# Designing a minibinder against endoribonuclease YbeY

The binder covered a surface of Coprothermobacter endoribonuclease YbeY made of several strands, a neighboring helix and nearby loops. This patch is rich in acidic side chains, with aromatic rings exposed among them.

Target sequence: MIDVGKEVPVPRGAIKLTKNTLKFLLSKFGLENKDVSVYFCNERTIIDLNTQYRFNEEPTDVLSFTGEGDFLGEIIICVPVALRQAEESGVDWQVEFAMLIVHSFLHLLGYDDETEEGFAEMVEVQNKLLKELGYEESSIGRLIPNSR

The starting binder, 69 residues in three helices: LEHIEARRAVILKRLGDGERGKEIRAILAEIEREMEEVYGNPNSSEEEKREVRRKATKTLHEILAELAQ

Modelled complex:
Amino acid sequence: MIDVGKEVPVPRGAIKLTKNTLKFLLSKFGLENKDVSVYFCNERTIIDLNTQYRFNEEPTDVLSFTGEGDFLGEIIICVPVALRQAEESGVDWQVEFAMLIVHSFLHLLGYDDETEEGFAEMVEVQNKLLKELGYEESSIGRLIPNSR
Amino acid sequence: LEHIEARRAVILKRLGDGERGKEIRAILAEIEREMEEVYGNPNSSEEEKREVRRKATKTLHEILAELAQ
């Protein structure tokens, strides 16, 4: 089951894209009976939710809260940051949002990006999943790798 | 559950002392009690955990969205 909440406006079709992307991911990993939650927020909220936030850092684009049991966890997306990153990367917002969702989902599955090897593996899997979702290789190549 | 605790902390940080703030604090206390009753009980089913978690998550989303206005 996929639950989506928001405190800020999102691009038209963002909730549908989010649900479709997560449905694909759950099917791909054999997790159709699991639950996942997504929340779209502003910069203040993602700063406040980030227990590791340091003063004068830019707000993060995404946070993941790992769940337990049948709950995989929750993905928190900061809409203003995500839209700025899409613009900076020269990609449509759909590409950026899909990347953030895929990346965060891999975190919920226990992928570790704290080592160089772990990060490289995550990026490789992430890019493969984005290609399977139908995003162009040139658009995928413009994305800024998410290190968190 | 981490996402519930993180949201509770953010909500408490943003609340005032008015009547709406008192109402929200009561709602948060009820959520905490309901979560502990289910998650703190080793005999609780996965469906009971899912139900209390989804209710708490939805309520906390709505409160945060209200406070963001």

Binder helix 1 lay against target D48, L49 and F65, and its R7 formed a salt bridge with target E74. Helix 3 crossed the strands, pairing arginines with target D3 and D35 and resting on target Y39. Helix 2 touched target E68. Throughout, target residues are labeled as such, and all others belong to the binder.

All structures here were computed, and every verdict on binding is a prediction drawn from a modeled interface, with nothing measured. Each round altered the running best, initially the starting design, and was compared with it.

## Round 1: H3R, V10R and T57K

With H3R and V10R in helix 1 and T57K in helix 3, predicted affinity fell sharply. H3 had nestled against target F65, F71 and E74, and V10 against target D48 and L49, while T57 had only grazed the strands. The variant could not be placed reliably. Long cationic side chains may have crowded the interface, but their effects cannot be separated.

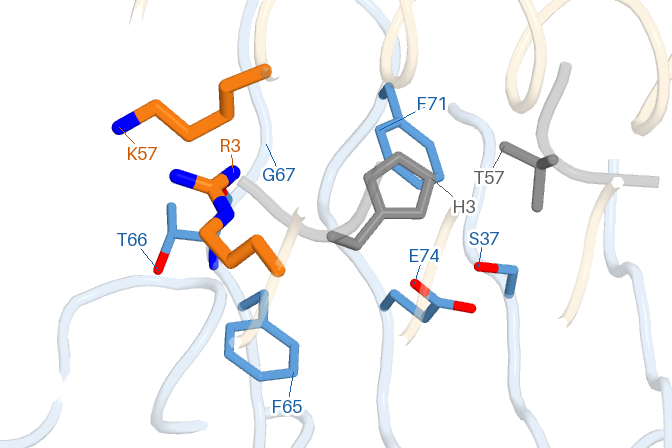
H3R and T57K near target S37, F65, F71 and E74, with old side chains gray, new ones orange and target residues blue. Throughout, dashed lines are the polar contacts of just the one model drawn; only those that persist from model to model count as bonds in the text.

## Round 2: Y39R

Y39R, in binder helix 2, made a poorer predicted binder. The tyrosine had leaned on target E68, whereas arginine found no lasting partner despite its complementary charge. New contacts appeared elsewhere, but R54 lost its salt bridge to target D3.

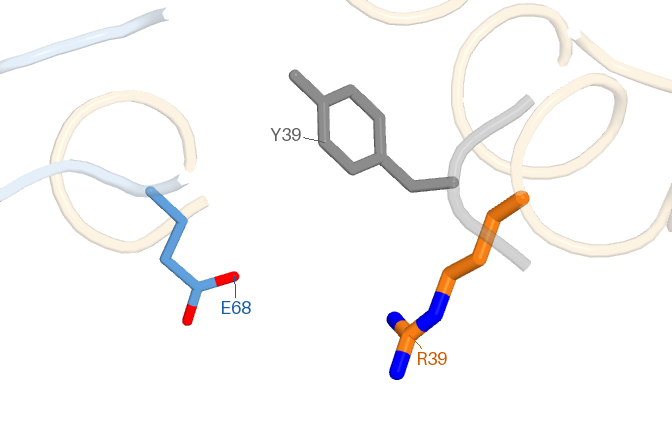
The binder's Y39R change beside target E68.

## Round 3: H61I

The helix 3 change H61I was predicted to bind better. Histidine had touched target G5 and Y39 and hydrogen-bonded to target E74. Isoleucine kept only the contact with target Y39, while E2 gained a hydrogen bond to the backbone of target T66. A nonpolar side chain may suit that ring when R7 already pairs with target E74. H61I was carried forward.

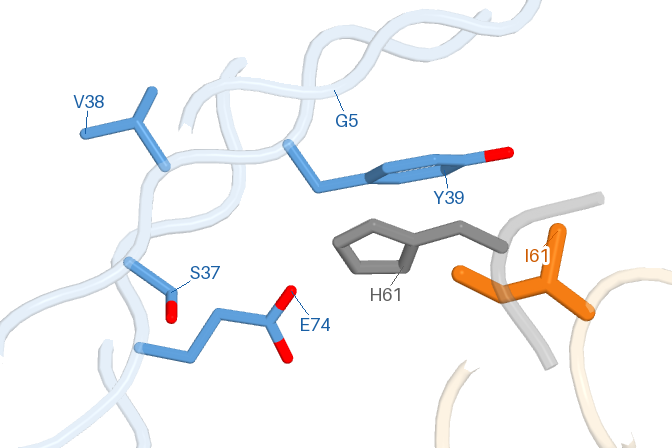
H61I among target G5, Y39 and E74.

## Round 4: R7I

R7I, in helix 1, scored far below the running best. The salt bridge to target E74 was removed, and no dependable binding arrangement emerged. With isoleucine also at position 61, that carboxylate may have been left short of polar partners.

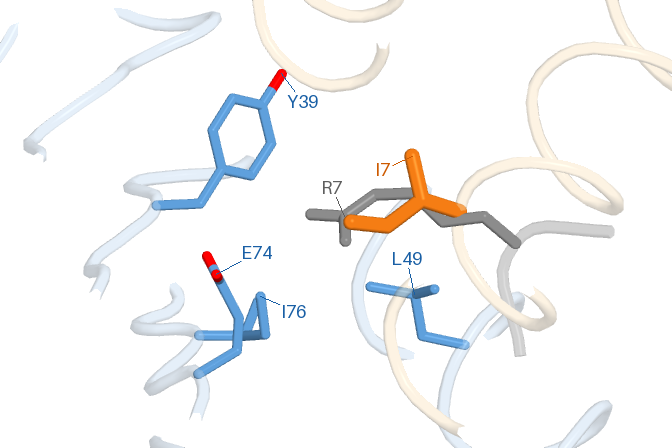
R7I near target Y39, L49, E74 and I76.

## Round 5: E2R, V10I and I61E

Combining E2R, V10I and I61E gave a much poorer predicted binder. R2 lost the hydrogen bond to target T66, and I10 reached target L49 as well as D48. E61 still met target Y39 but brought a negative charge close to target E74. Repulsion there is a plausible cause, though it was not isolated.

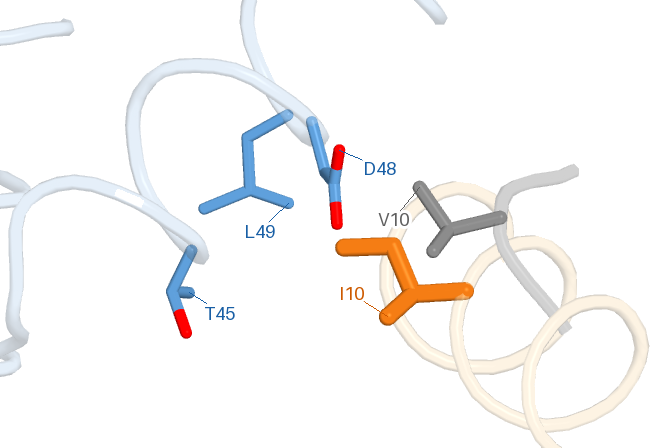
V10I beside target T45, D48 and L49.

## Round 6: E46Q

Predicted affinity rose with E46Q, in helix 3. Glutamate had bonded to the backbone of target D70 while sitting near its acidic side chain. Glutamine stayed against that residue and hydrogen-bonded to target D35 and the backbone of target N33. The neutral amide probably relieved repulsion. The running best now carried E46Q and H61I.

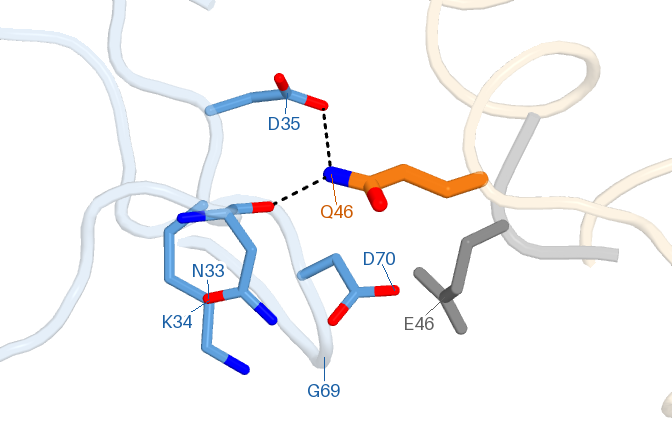
E46Q among target N33, D35 and D70.

## Round 7: R7M

The R7M variant was predicted to bind far worse. Methionine lay against target Y39 and E74 without replacing the salt bridge, and the binder shifted. As in round 4, having nonpolar residues at both 7 and 61 may have served target E74 poorly.

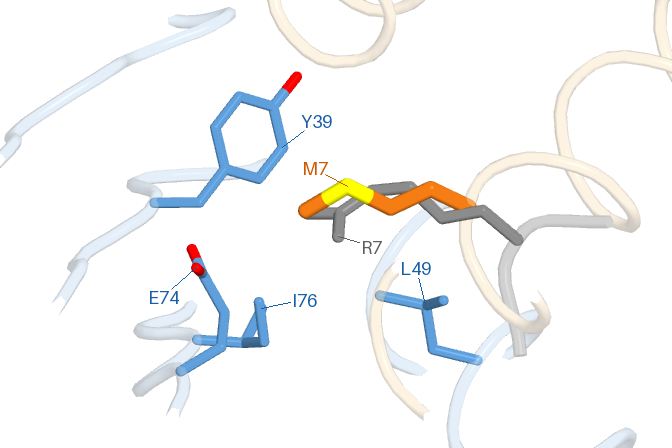
R7M near target Y39 and E74.

## Round 8: R7T, V10N and R50D

Together, R7T, V10N and R50D lowered predicted affinity greatly. The old residues had supplied salt bridges to target E74 and D35 and packing against target D48, and the variant's position was uncertain. Removing two positive charges and adding a negative one likely suited this acidic surface badly.

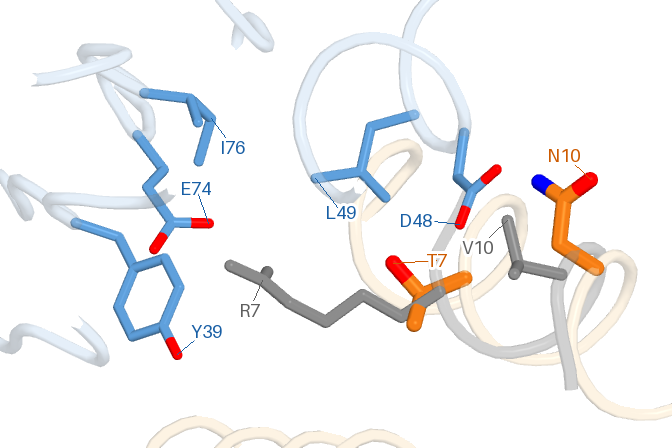
V10N and R7T near target D48, L49 and E74, with the variant laid onto the earlier design's pose.

## Round 9: A6G

A6G, in helix 1, produced a far poorer predicted binder. Alanine's methyl group had rested on target F65, and without it no convincing complex was modeled. Glycine both removes that contact and tends to loosen helices, so either effect could be responsible.

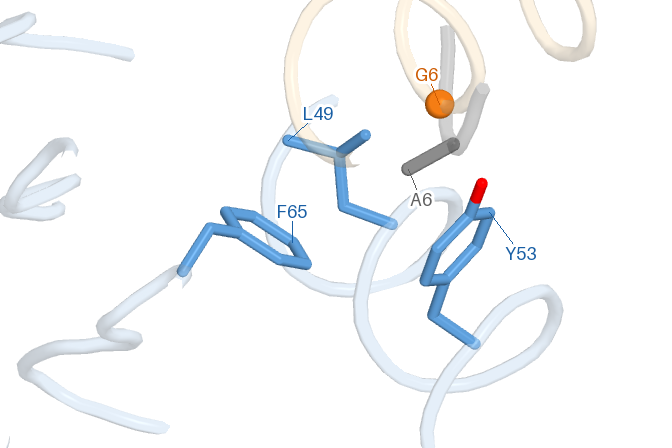
A6G beside target L49, Y53 and F65.

## Round 10: K13Q

Predicted affinity was lower with K13Q, in helix 1. Lysine had no steady partner in the running best, while glutamine hydrogen-bonded to target Q52. The contacts do not explain the decline.

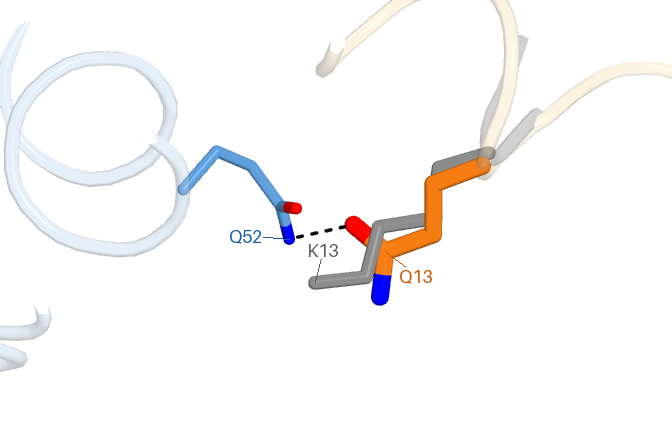
K13Q beside target Q52.

## Round 11: Q46D

Q46D scored far below the running best. The hydrogen bonds to target N33 and D35 disappeared, and a negative charge returned beside target D70. With glutamate and aspartate both trailing glutamine, repulsion is the simplest reading.

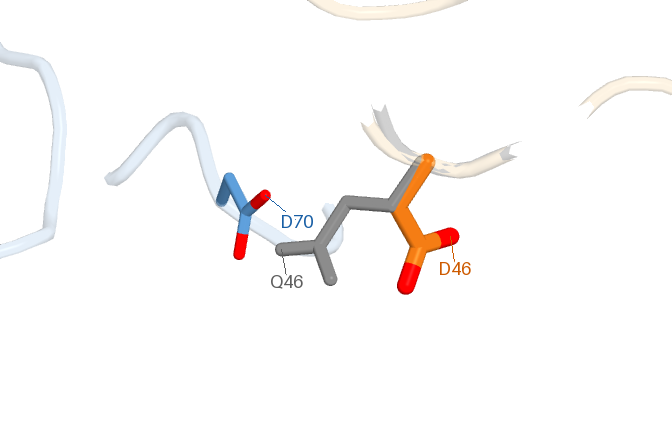
Q46D beside target D70, with the old binder laid onto the new pose.

## Round 12: L1R

At the binder's N-terminus, L1R made predicted affinity fall steeply. Leucine had lain against target E68. Arginine might have been expected to pair with that acid, yet the variant had no trustworthy placement. Nonpolar contact may matter more here than charge.

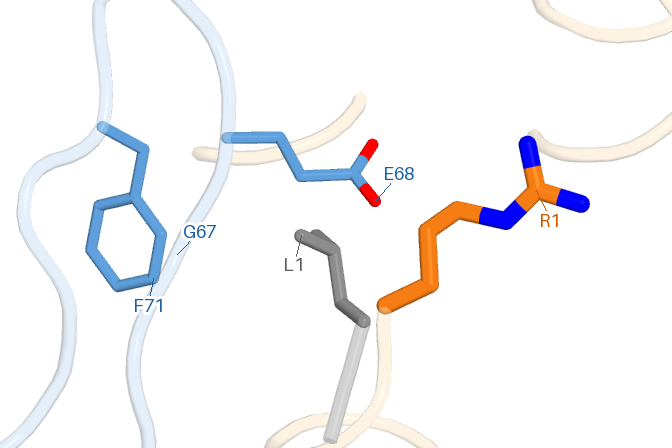
L1R near target G67, E68 and F71.

## Round 13: R7V, R14G and I61R

A variant with R7V, R14G and I61R was predicted to bind much worse. V7 scarcely reached the target, and G14 gave up the salt bridge to target D48. R61 took over the pairing with target E74 and hydrogen-bonded to target S37 and the backbone of target V38. Those gains apparently could not offset the losses in helix 1.

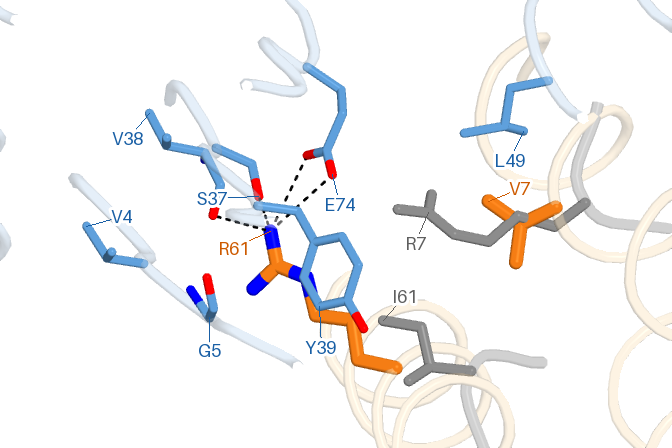
I61R and R7V among target S37, V38, Y39, L49 and E74.

## Round 14: R53N

With R53N in helix 3, predicted affinity was far lower. Arginine had both paired with target D35 and lain against target F71. Short, neutral asparagine probably could do neither job, and the binder's position was left unresolved.

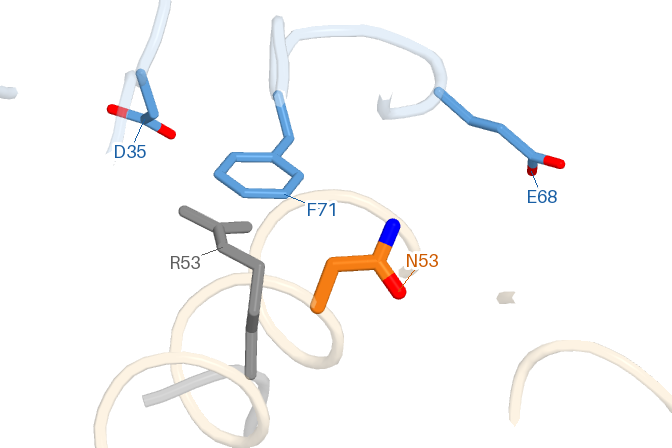
R53N near target D35, E68 and F71.

## Round 15: R7K

R7K yielded a much poorer predicted binder. Lysine kept the salt bridge to target E74 and touched target Y39, but E2 and Q46 lost their hydrogen bonds to target T66 and D35, respectively. Charge alone was therefore insufficient, and arginine's reach or hydrogen-bond geometry may have mattered in this setting.

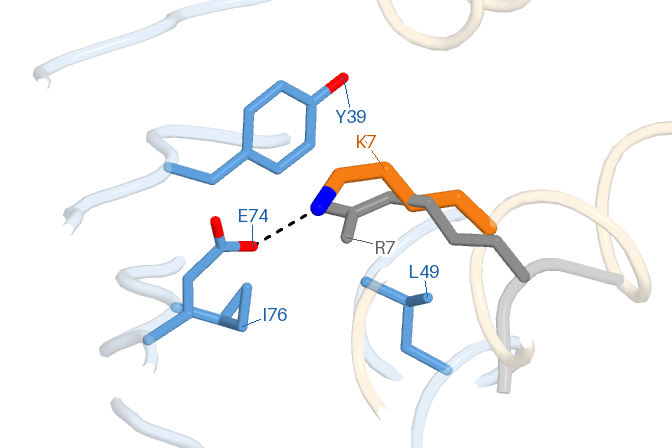
R7K near target Y39 and E74.

## Round 16: L1P, R20K and I61H

L1P, R20K and the reversion I61H together scored far below the running best. Proline lost the contact with target E68, while position 20, in helix 2, had no stable contact before or after. H61 regained its hydrogen bond to target E74, and the binder shifted. Round 12 makes the loss of L1 a suspect, without proving it.

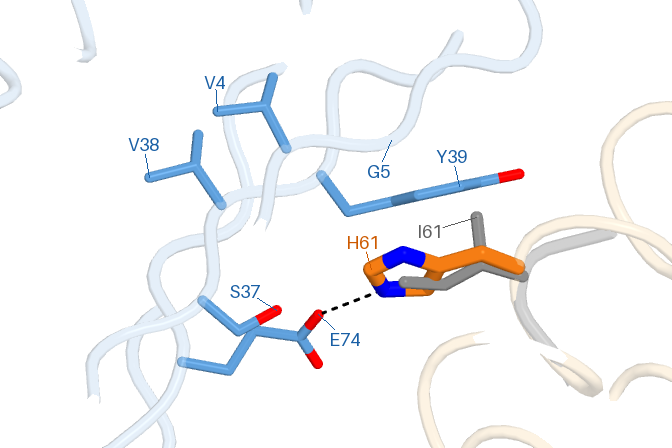
I61H near target G5, Y39 and E74, with the old binder laid onto the new pose.

## Round 17: V10N

On its own, V10N was predicted to bind far worse. Asparagine touched target D48 just as valine had, so the contacts offer little explanation. A polar amide may be costly to shield from water at this spot.

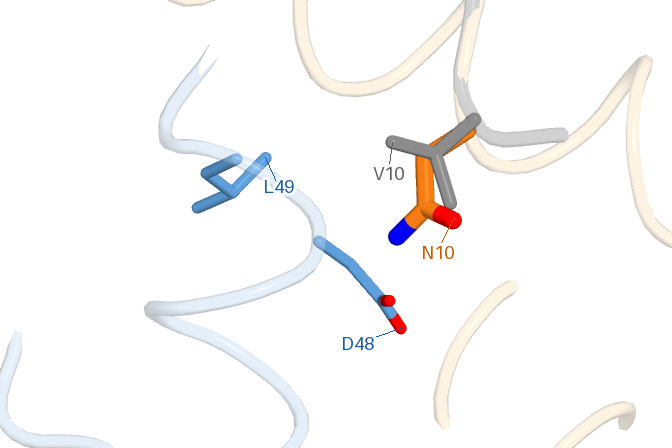
V10N beside target D48 and L49.

## Round 18: R50K

Predicted affinity dropped sharply with R50K, in helix 3. Arginine had lain against target M1 and D35 and formed a salt bridge with the latter. The lysine variant gave no reliable complex, suggesting that arginine's broad, flat guanidinium group offered more than charge.

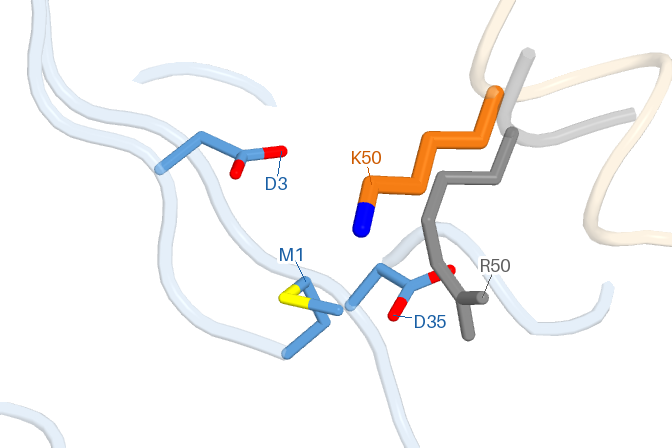
R50K near target M1, D3 and D35.

## Round 19: R7M, K13Q and I61H

The combination of R7M, K13Q and I61H was predicted to bind better and became the running best. M7 traded the salt bridge to target E74 for packing against target Y39, Q13 hydrogen-bonded to target Q52, and H61 bonded to target E74.

R7M and K13Q had each lowered predicted affinity alone, so their effects depended on context. Plausibly, histidine satisfied target E74 and freed position 7 to be nonpolar, though no variant isolated that pair.

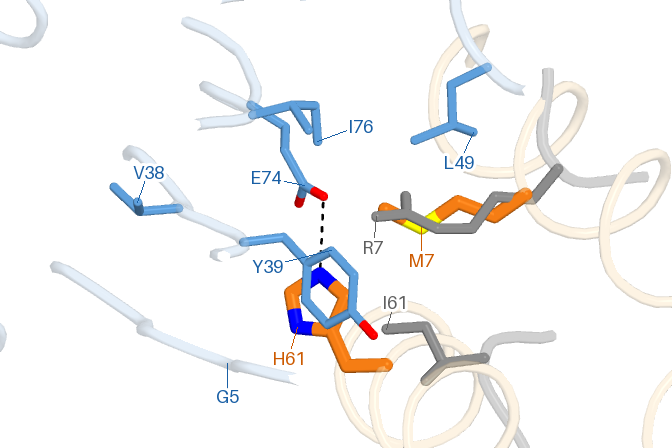
R7M and I61H among target G5, Y39, L49 and E74.

## The overall best design

Round 19 gave the overall best: LEHIEAMRAVILQRLGDGERGKEIRAILAEIEREMEEVYGNPNSSQEEKREVRRKATKTLHEILAELAQ

It was predicted to bind far better than the start, with a confidently modeled interface. It differed by R7M, K13Q and E46Q, as position 61 had returned to histidine.

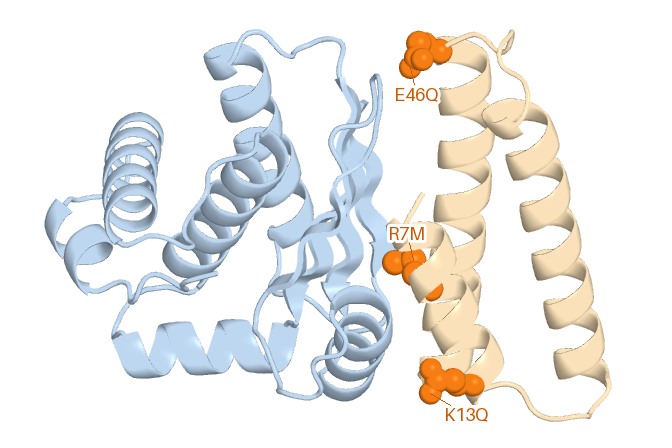
The final complex, with the target pale blue, the binder pale orange and side chains that differ from the start as orange spheres.

## What this target wants from a binder

The predictions favor arginines at 50 and 53, facing target D35, and a neutral amide at 46, beside target D70. In the final model, R14 and R54 added salt bridges to target D48 and D3, though neither was changed alone. Elsewhere, nonpolar contact was preferred: L1 against target E68, A6 against target F65, and V10 against target D48 and L49. The binder's aromatic Y39 also suited target E68.

Positions 7 and 61 are best chosen together. The favored designs gave target E74 a polar partner from one and target Y39 a nonpolar neighbor from the other: R7 with I61 or, better still alongside Q13, M7 with H61.

The predictions argue against acids near target D70 and probably target E74, nonpolar residues at both 7 and 61, glycine at 6, and lysine in place of arginine at 7 or 50. Even on this acidic surface, they disfavor trading a packing residue for a positive charge.